Designing a minibinder against ribosomal RNA large subunit methyltransferase H

Target, the Bacteroidota enzyme or a domain of it: MKLRLLAIGKTSGKHYPALMDDYIARISRYNAFEYREMQVATGTKTPEAVQMEKEGQAILKHMAPQERMVLLDAGGASLDSVSFSNYVETLRETGTRQVCFVIGGPYGFSPAVRAAAAESISLSPMTFTHQMVRLIFLEQLYRAFTIINNEPYHHS

Starting binder, 65 residues: GEEEEEEERDERYLAEYARLHQPLFRAIRRFQSALSRGASEAEQERRRQELRNAVDAVKALEASQ

The predicted pose of the binder on its target:
């Protein structure tokens, strides 16, 4: 199984790339994993709906054939660490070849993206900064793999 | 020199940044658990406030850059 995280927009914050790289390396020891950022340029006066739609088309164009798209969205299924580990294990057990988790832009996902997604999951009902969401997801995914493999990761 | 001093300062900030995210990750898990268990509104609010505080601590460090 190949896993990807696709994030819309540039990671801000001087230290977030280094922190994210650490978790990406840890995840990569368990499973093939790729992180990618996609910038979708729009003008500052672009209506929210137009920006959302342009981002959506870029997301859909980026998906590999038969790739399972999973949205990270506040309205998605709320999973604790154990439930998320079971979800990831189920993807592997059912023979899913490619999975892309997607963090959307500031206005959320277009209807076309929502219609194409296999499911949505929620990291938390609270709003985080864009860079925080990326790091939080990477840590949660790493934690999920430690649970799946019965490895200690308990300083948190 | 100046490059080595800047590199050492960056390493100290990165370490502090990483350290502040550990309470954040824990606060997220505690809030997720409270929601999953259907904990009381009072407990949910306490966990939400803890999470808010952890987020603010990270933002405060970020702003000091």
């Amino acid at each position: 199984m190949k896993l990807r995280l696709l994030a819309i927009g540039k990671t801000s914050g001087k230290h977030y790339p280094a922190l994210m790289d650490d978790y990406i390396a840890r995840i990569s020891r368990y499973n093939a994993f790729e992180y990618r950022e996609m910038q979708v340029a729009t003008g500052t006066k672009t209506p929210e709906a137009v920006q959302m739609e342009k981002e959506g088309q870029a997301i859909l164009k980026h998906m590999a054939p038969q790739e399972r798209m999973v949205l990270l969205d506040a309205g998605g299924a709320s999973l604790d660490s154990v439930s998320f580990s079971n979800y990831v294990e189920t993807l592997r057990e059912t023979g899913t070849r490619q999975v892309c988790f997607v963090i959307g832009g500031p206005y959320g996902f277009s209807p076309a993206v929502r219609a194409a997604a296999a499911e949505s999951i929620s990291l938390s009902p609270m709003t985080f900064t864009h860079q925080m969401v990326r790091l939080i997801f990477l840590e949660q995914l790493y934690r999920a793999f430690t649970i799946i493999n019965n490895e200690p990761y308990h300083h948190s | 020199g100046e490059e080595e001093e800047e590199e050492e300062r960056d390493e100290r900030y990165l370490a502090e940044y990483a350290r502040l995210h550990q309470p954040l990750f824990r606060a997220i898990r505690r809030f997720q658990s409270a929601l999953s268990r259907g904990a009381s509104e009072a407990e949910q609010e306490r966990r939400r406030q803890e999470l808010r505080n952890a987020v603010d601590a990270v933002k405060a460090l970020e702003a000091s850059q």

The binder lays two helices across a site made of target helices, bearing Tyr16, Leu19, Met132, Leu135 and Ile136, and target loops, bearing Asp80, Pro125, Met126 and Phe128. Every structure and binding outcome here is computed, and none is measured. Each trial makes one or more swaps in the incumbent, the best design so far, and is judged against it. Residues belong to the binder unless called the target's.

Trial 1. What does valine in place of Ile28, in the first helix, do? Prediction: binding is improved. Both side chains rest on the target's Phe128 and Ile136, while His21 gains a contact with target Leu19. Valine is one carbon smaller and may fit more comfortably, though the contacts alone do not explain the gain. Val28 is carried forward.

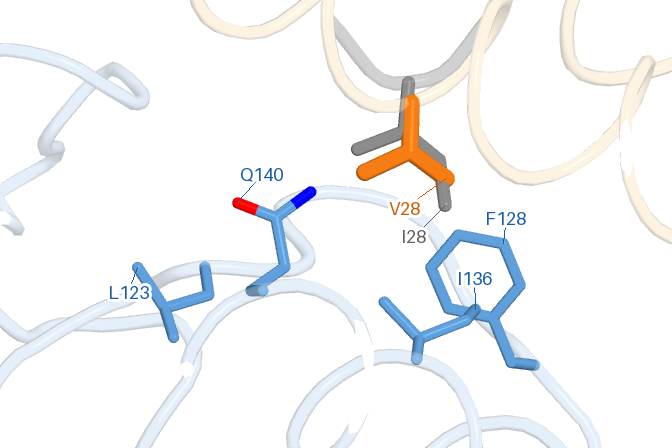
Valine in place of Ile28 near target Phe128 and Ile136, with the old side chain gray, the new one orange and target residues blue. In every panel, a dashed line is a polar contact in that particular model; only those that persist from model to model count as bonds in the text.

Trial 2. How does the design fare with tyrosine in place of Phe25 and, in the second helix, leucine in place of Val55? Prediction: the pair is expected to hurt greatly. Position 25 still meets target Tyr23, Leu135, Ile136 and Glu139, and position 55 still meets target Phe128 and Met132. However, Leu24 leaves target Ile136 and Gln32 changes hydrogen-bond partners. The added hydroxyl or the larger leucine may shift the fit, but neither can be singled out.

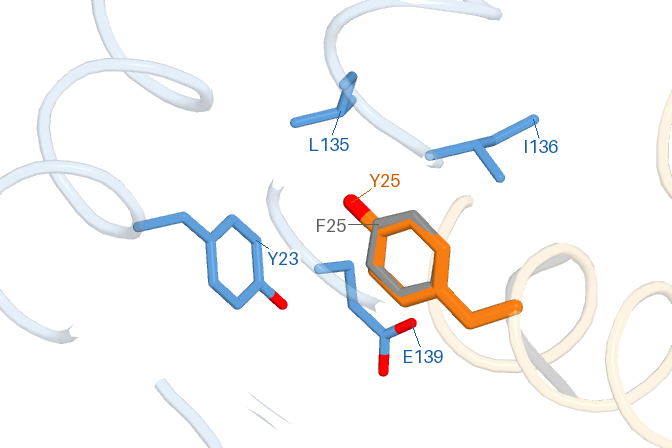
Tyrosine in place of Phe25, with target Tyr23, Leu135, Ile136 and Glu139.

Trial 3. What about tyrosine in place of His21 and phenylalanine in place of Val55? Prediction: together they strengthen binding. Tyr21 keeps histidine's hydrogen bond to target Tyr16 and its contact with target Leu135, and now leans on target Tyr16 instead of Leu19. Phe55 covers target Phe128 and Met132, as valine did. Larger rings may bury more of this nonpolar surface, although the credit cannot be divided. Both swaps enter the incumbent.

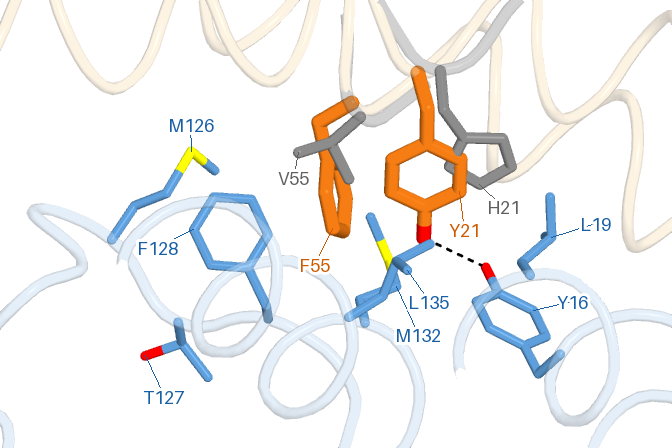
Tyrosine in place of His21 and phenylalanine in place of Val55, with target Tyr16, Phe128, Met132 and Leu135.

Trial 4. What follows from leucine in place of Gln22 and methionine in place of Phe25? Prediction: binding is sharply reduced. The model cannot place this binder reliably, so there are no new contacts to read. Leucine cannot make Gln22's hydrogen bond to target His155, and flexible methionine may fill the space of a flat ring poorly. Either could matter.

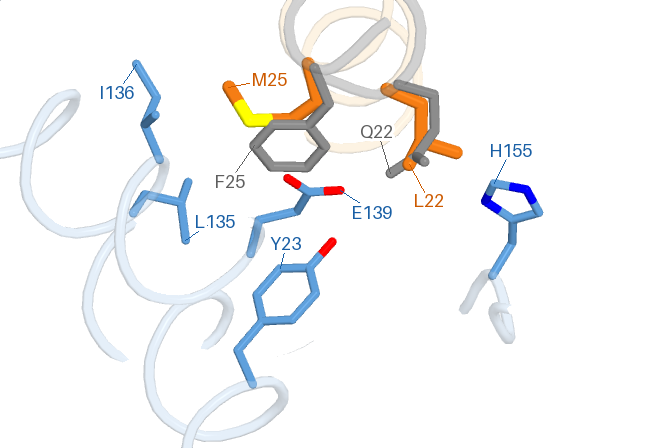
Leucine in place of Gln22 and methionine in place of Phe25, with target Tyr23, Leu135, Ile136, Glu139 and His155.

Trial 5. What happens with tyrosine in place of Leu14, leucine in place of Tyr17 and valine in place of Phe55? Prediction: the trio is expected to help. Position 14 trades target Ala18 for His15, position 17 gives up target His15 but holds Tyr16, and both stay on target Leu19. Asp10 gains a hydrogen bond to target His15, and Val55 keeps phenylalanine's partners. Moving the ring one helical turn may suit this patch, though no swap is tested alone. All three are kept, which restores the original Val55.

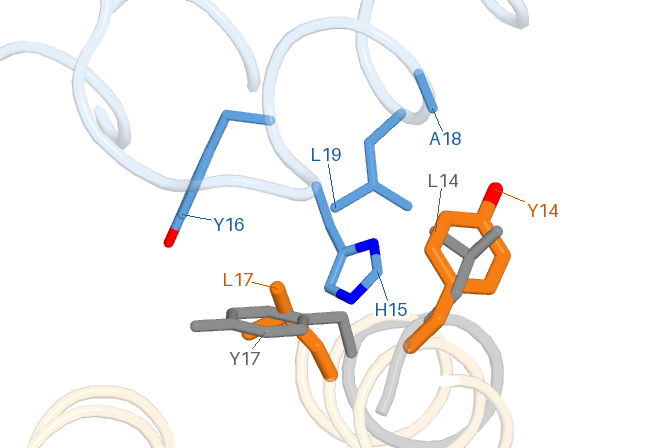
Tyrosine in place of Leu14 and leucine in place of Tyr17, with target His15, Tyr16, Ala18 and Leu19.

Trial 6. How do histidine in place of Phe31 and glutamate in place of Arg48 perform? Prediction: binding is essentially unchanged. Histidine lies against target Pro125 as phenylalanine did, and position 48 only grazes target Met126 with either charge. Both positions seem tolerant. The incumbent stays.

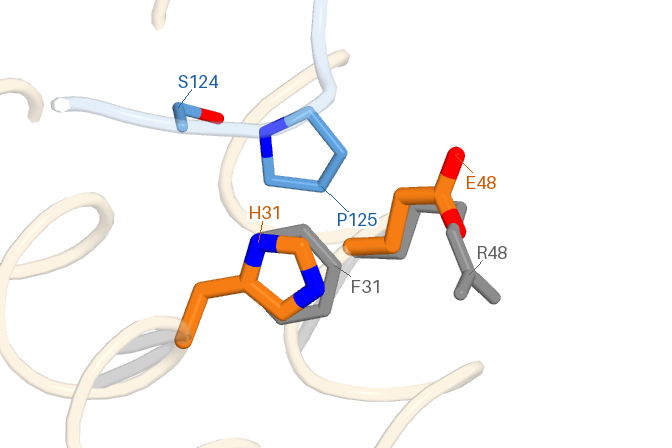
Histidine in place of Phe31 and glutamate in place of Arg48, with target Ser124 and Pro125.

Trial 7. What comes of serine in place of Glu41 and leucine in place of Arg48? Prediction: binding stays about level. Position 41 has no lasting contact with the target in either form. Leu48 settles against target Met126, a natural nonpolar partner, while Leu35 loses target Pro125. These differences may cancel or simply be minor, and neither swap is kept.

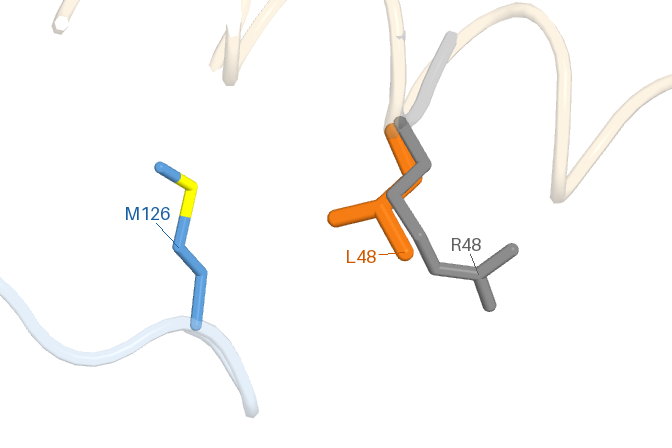
Leucine in place of Arg48, beside target Met126.

Trial 8. What is the effect of histidine in place of Arg52, in the second helix? Prediction: there is no appreciable change. Histidine makes fuller contact with target Met126 than arginine's light brush, yet the design does not displace the incumbent. Extra packing on this loop residue appears to be worth little.

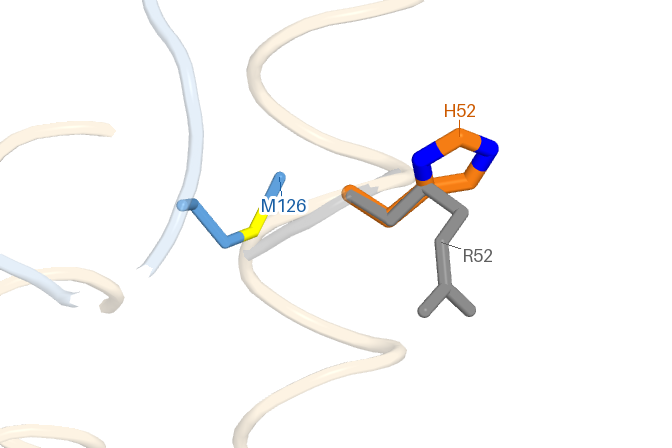
Histidine in place of Arg52, beside target Met126.

Trial 9. What results from proline in place of both Tyr14 and Ala18, with isoleucine in place of Arg29? Prediction: these swaps greatly diminish binding. Pro18 reaches target Leu19 and Ile29 stays against target Arg143, but position 14 loses its hold on the target. Tyr13 also leaves target His15, and Asp10 loses both its hydrogen bond there and its salt bridge to target Lys14. Proline lacks the backbone NH that a helix relies on, so distortion of this stretch is a likely cause.

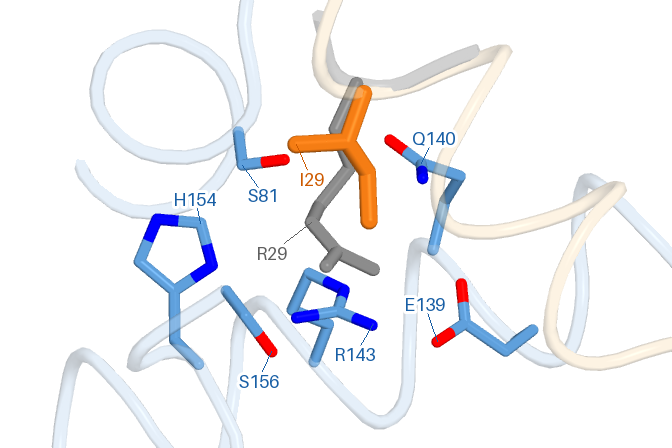
Isoleucine in place of Arg29, with target Ser81, Glu139, Gln140 and Arg143.

Trial 10. What does glutamine in place of Arg29 do by itself? Prediction: binding holds roughly steady. Arg29 sits close to target Arg143, pairing two positive charges. Neutral glutamine removes that pairing, keeps the contact and also reaches target His154. The repulsion apparently costs little, and the incumbent remains.

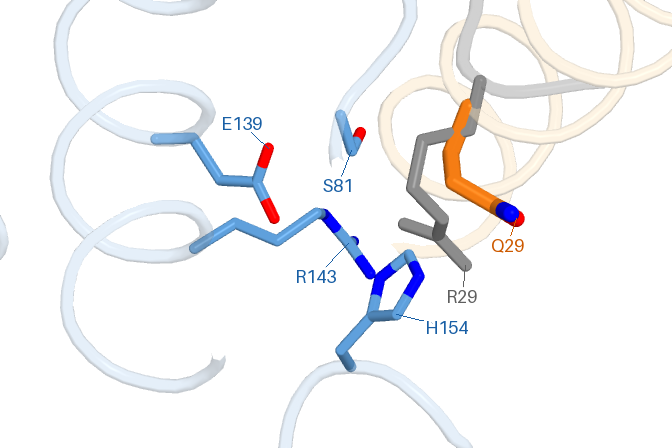
Glutamine in place of Arg29, with target Arg143 and His154.

Trial 11. And aspartate in place of Arg29? Prediction: binding is about the same. Aspartate turns the like-charge pairing into a salt bridge with target Arg143 and adds a hydrogen bond to target Ser81, while Leu17 loses target Tyr16. Such polar bonds may only repay the cost of shedding water, which would fit the similar showing of positive, neutral and negative side chains here. Arg29 stays.

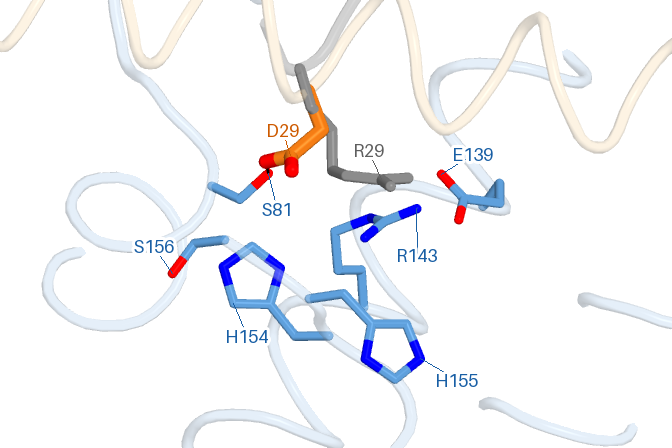
Aspartate in place of Arg29, with target Ser81, Glu139 and Arg143.

Trial 12. How does valine in place of Phe25 fare? Prediction: it weakens binding severely. Phenylalanine spans target Tyr23, Leu135, Ile136 and Glu139, whereas short valine reaches only the last. This lone swap isolates position 25 and suggests that filling this largely nonpolar pocket is central to the interface.

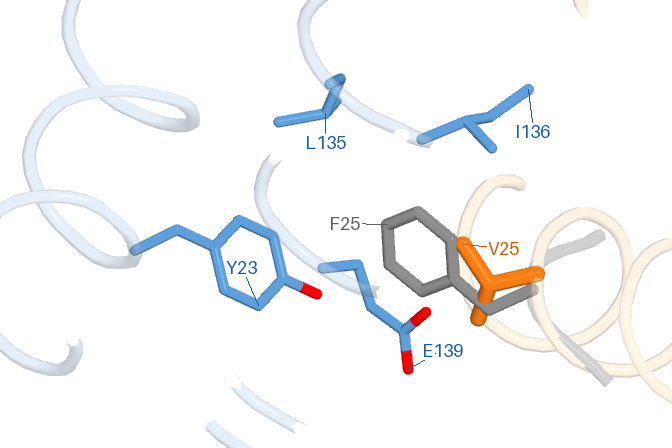
Valine in place of Phe25, with target Tyr23, Leu135, Ile136 and Glu139.

Trial 13. What about glutamate in place of Ala18, valine in place of Phe31 and arginine in place of Glu45? Prediction: the set neither helps nor hurts noticeably. Glu18 gains contact with target Leu19 but approaches the like charge of target Asp22. Val31 still touches target Pro125, so a ring seems unnecessary there, and position 45 stays clear of the target. None is adopted.

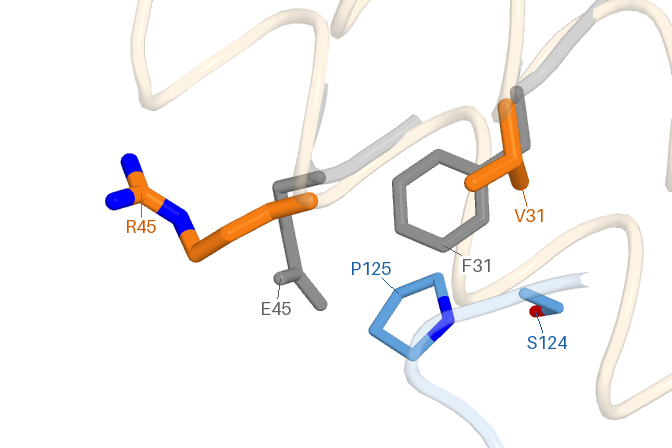
Valine in place of Phe31 and arginine in place of Glu45, with target Ser124 and Pro125.

Trial 14. What happens with proline in place of Tyr21, valine in place of Leu24 and serine in place of Val55? Prediction: binding is much reduced. Pro21 keeps target Leu135 but loses both the hydrogen bond and the packing with target Tyr16. Val24 adds target Phe128 and Met132 to its contact with Ile136. Ser55 bonds to the backbone of target Thr127 but lets go of Met132. A bent helix, the missing ring or a polar group on a nonpolar patch could each contribute.

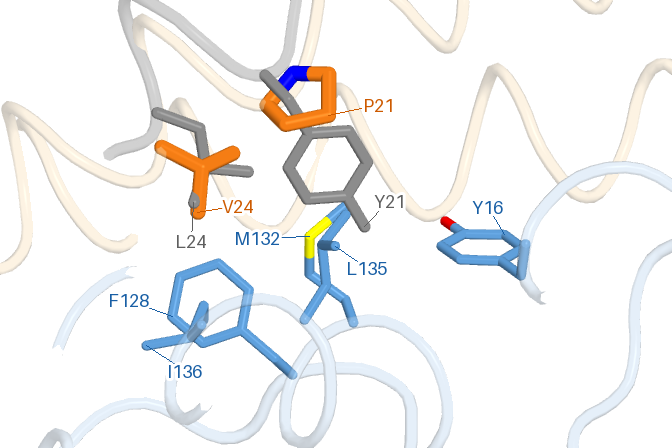
Proline in place of Tyr21 and valine in place of Leu24, with target Tyr16, Phe128, Met132, Leu135 and Ile136.

Trial 15. How do lysine in place of Tyr14 and leucine in place of Phe25 compare? Prediction: they are expected to hurt. The lysine holds target His15 but loses Leu19. Leu25 retains target Ile136 and Glu139 but misses Tyr23 and Leu135. An underfilled pocket would agree with the valine result, though the lysine may share the blame.

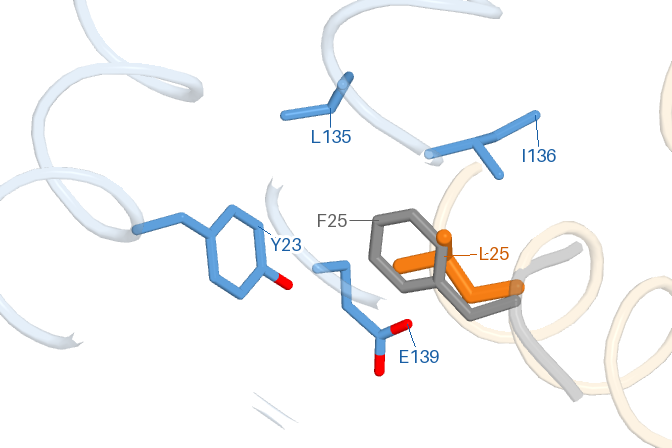
Leucine in place of Phe25, with target Tyr23, Leu135, Ile136 and Glu139.

Trial 16. What follows from tryptophan in place of Leu17, phenylalanine in place of Gln32 and asparagine in place of Ser33? Prediction: binding weakens markedly. Trp17 adds target His15, but Asp10 loses its hydrogen bond there and Tyr14 leaves target Leu19. Phe32 spreads over the target loops around Asp80 and Pro125, forfeiting glutamine's hydrogen bonds to target Gln140 and the Leu123 backbone. Position 33 only skims target Asp80 either way. Crowding or the lost bonds may outweigh the added contact.

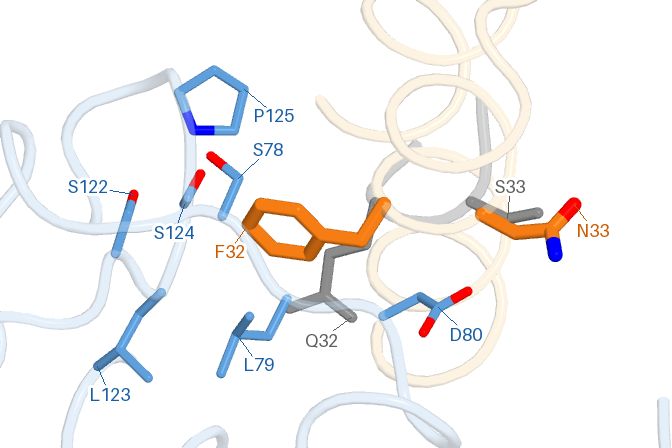
Phenylalanine in place of Gln32 and asparagine in place of Ser33, with target Ser78, Asp80, Leu123 and Pro125.

The best design overall comes from trial 5 and differs from the start by Tyr14, Leu17, Tyr21 and Val28. Its interface is confidently modelled, and its predicted binding is greatly improved over the start.

Final binder: GEEEEEEERDERYYAELARLYQPLFRAVRRFQSALSRGASEAEQERRRQELRNAVDAVKALEASQ

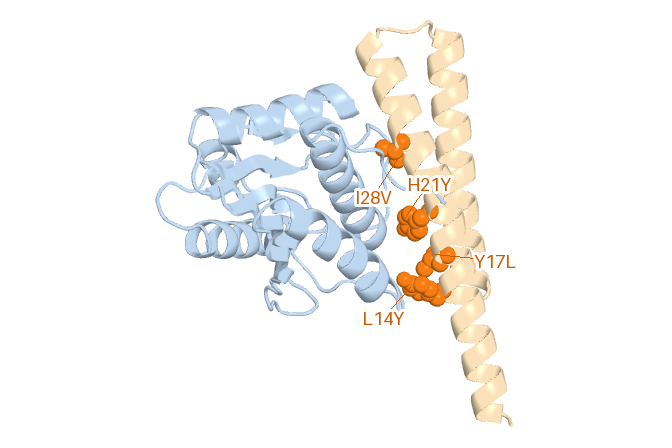
The whole final complex, with the target pale blue, the binder pale orange and side chains that differ from the start as orange spheres.

Against this target, the predictions favor phenylalanine at binder position 25, filling the pocket at target Tyr23, Leu135, Ile136 and Glu139, with compact Val28 nearby. They favor Tyr14, Leu17 and Tyr21 together along target His15, Tyr16 and Leu19, and a nonpolar residue at 55, where valine suffices, on target Phe128 and Met132. Asp10 and Gln32 supply polar bonds that seem worth preserving, though neither is tested alone. Positions 29, 31, 48 and 52 accept varied side chains without clear gain. The predictions argue against shrinking Phe25 and, less directly, against any other replacement tried there, prolines within the first helix, and bulky rings introduced together at 17 and 32.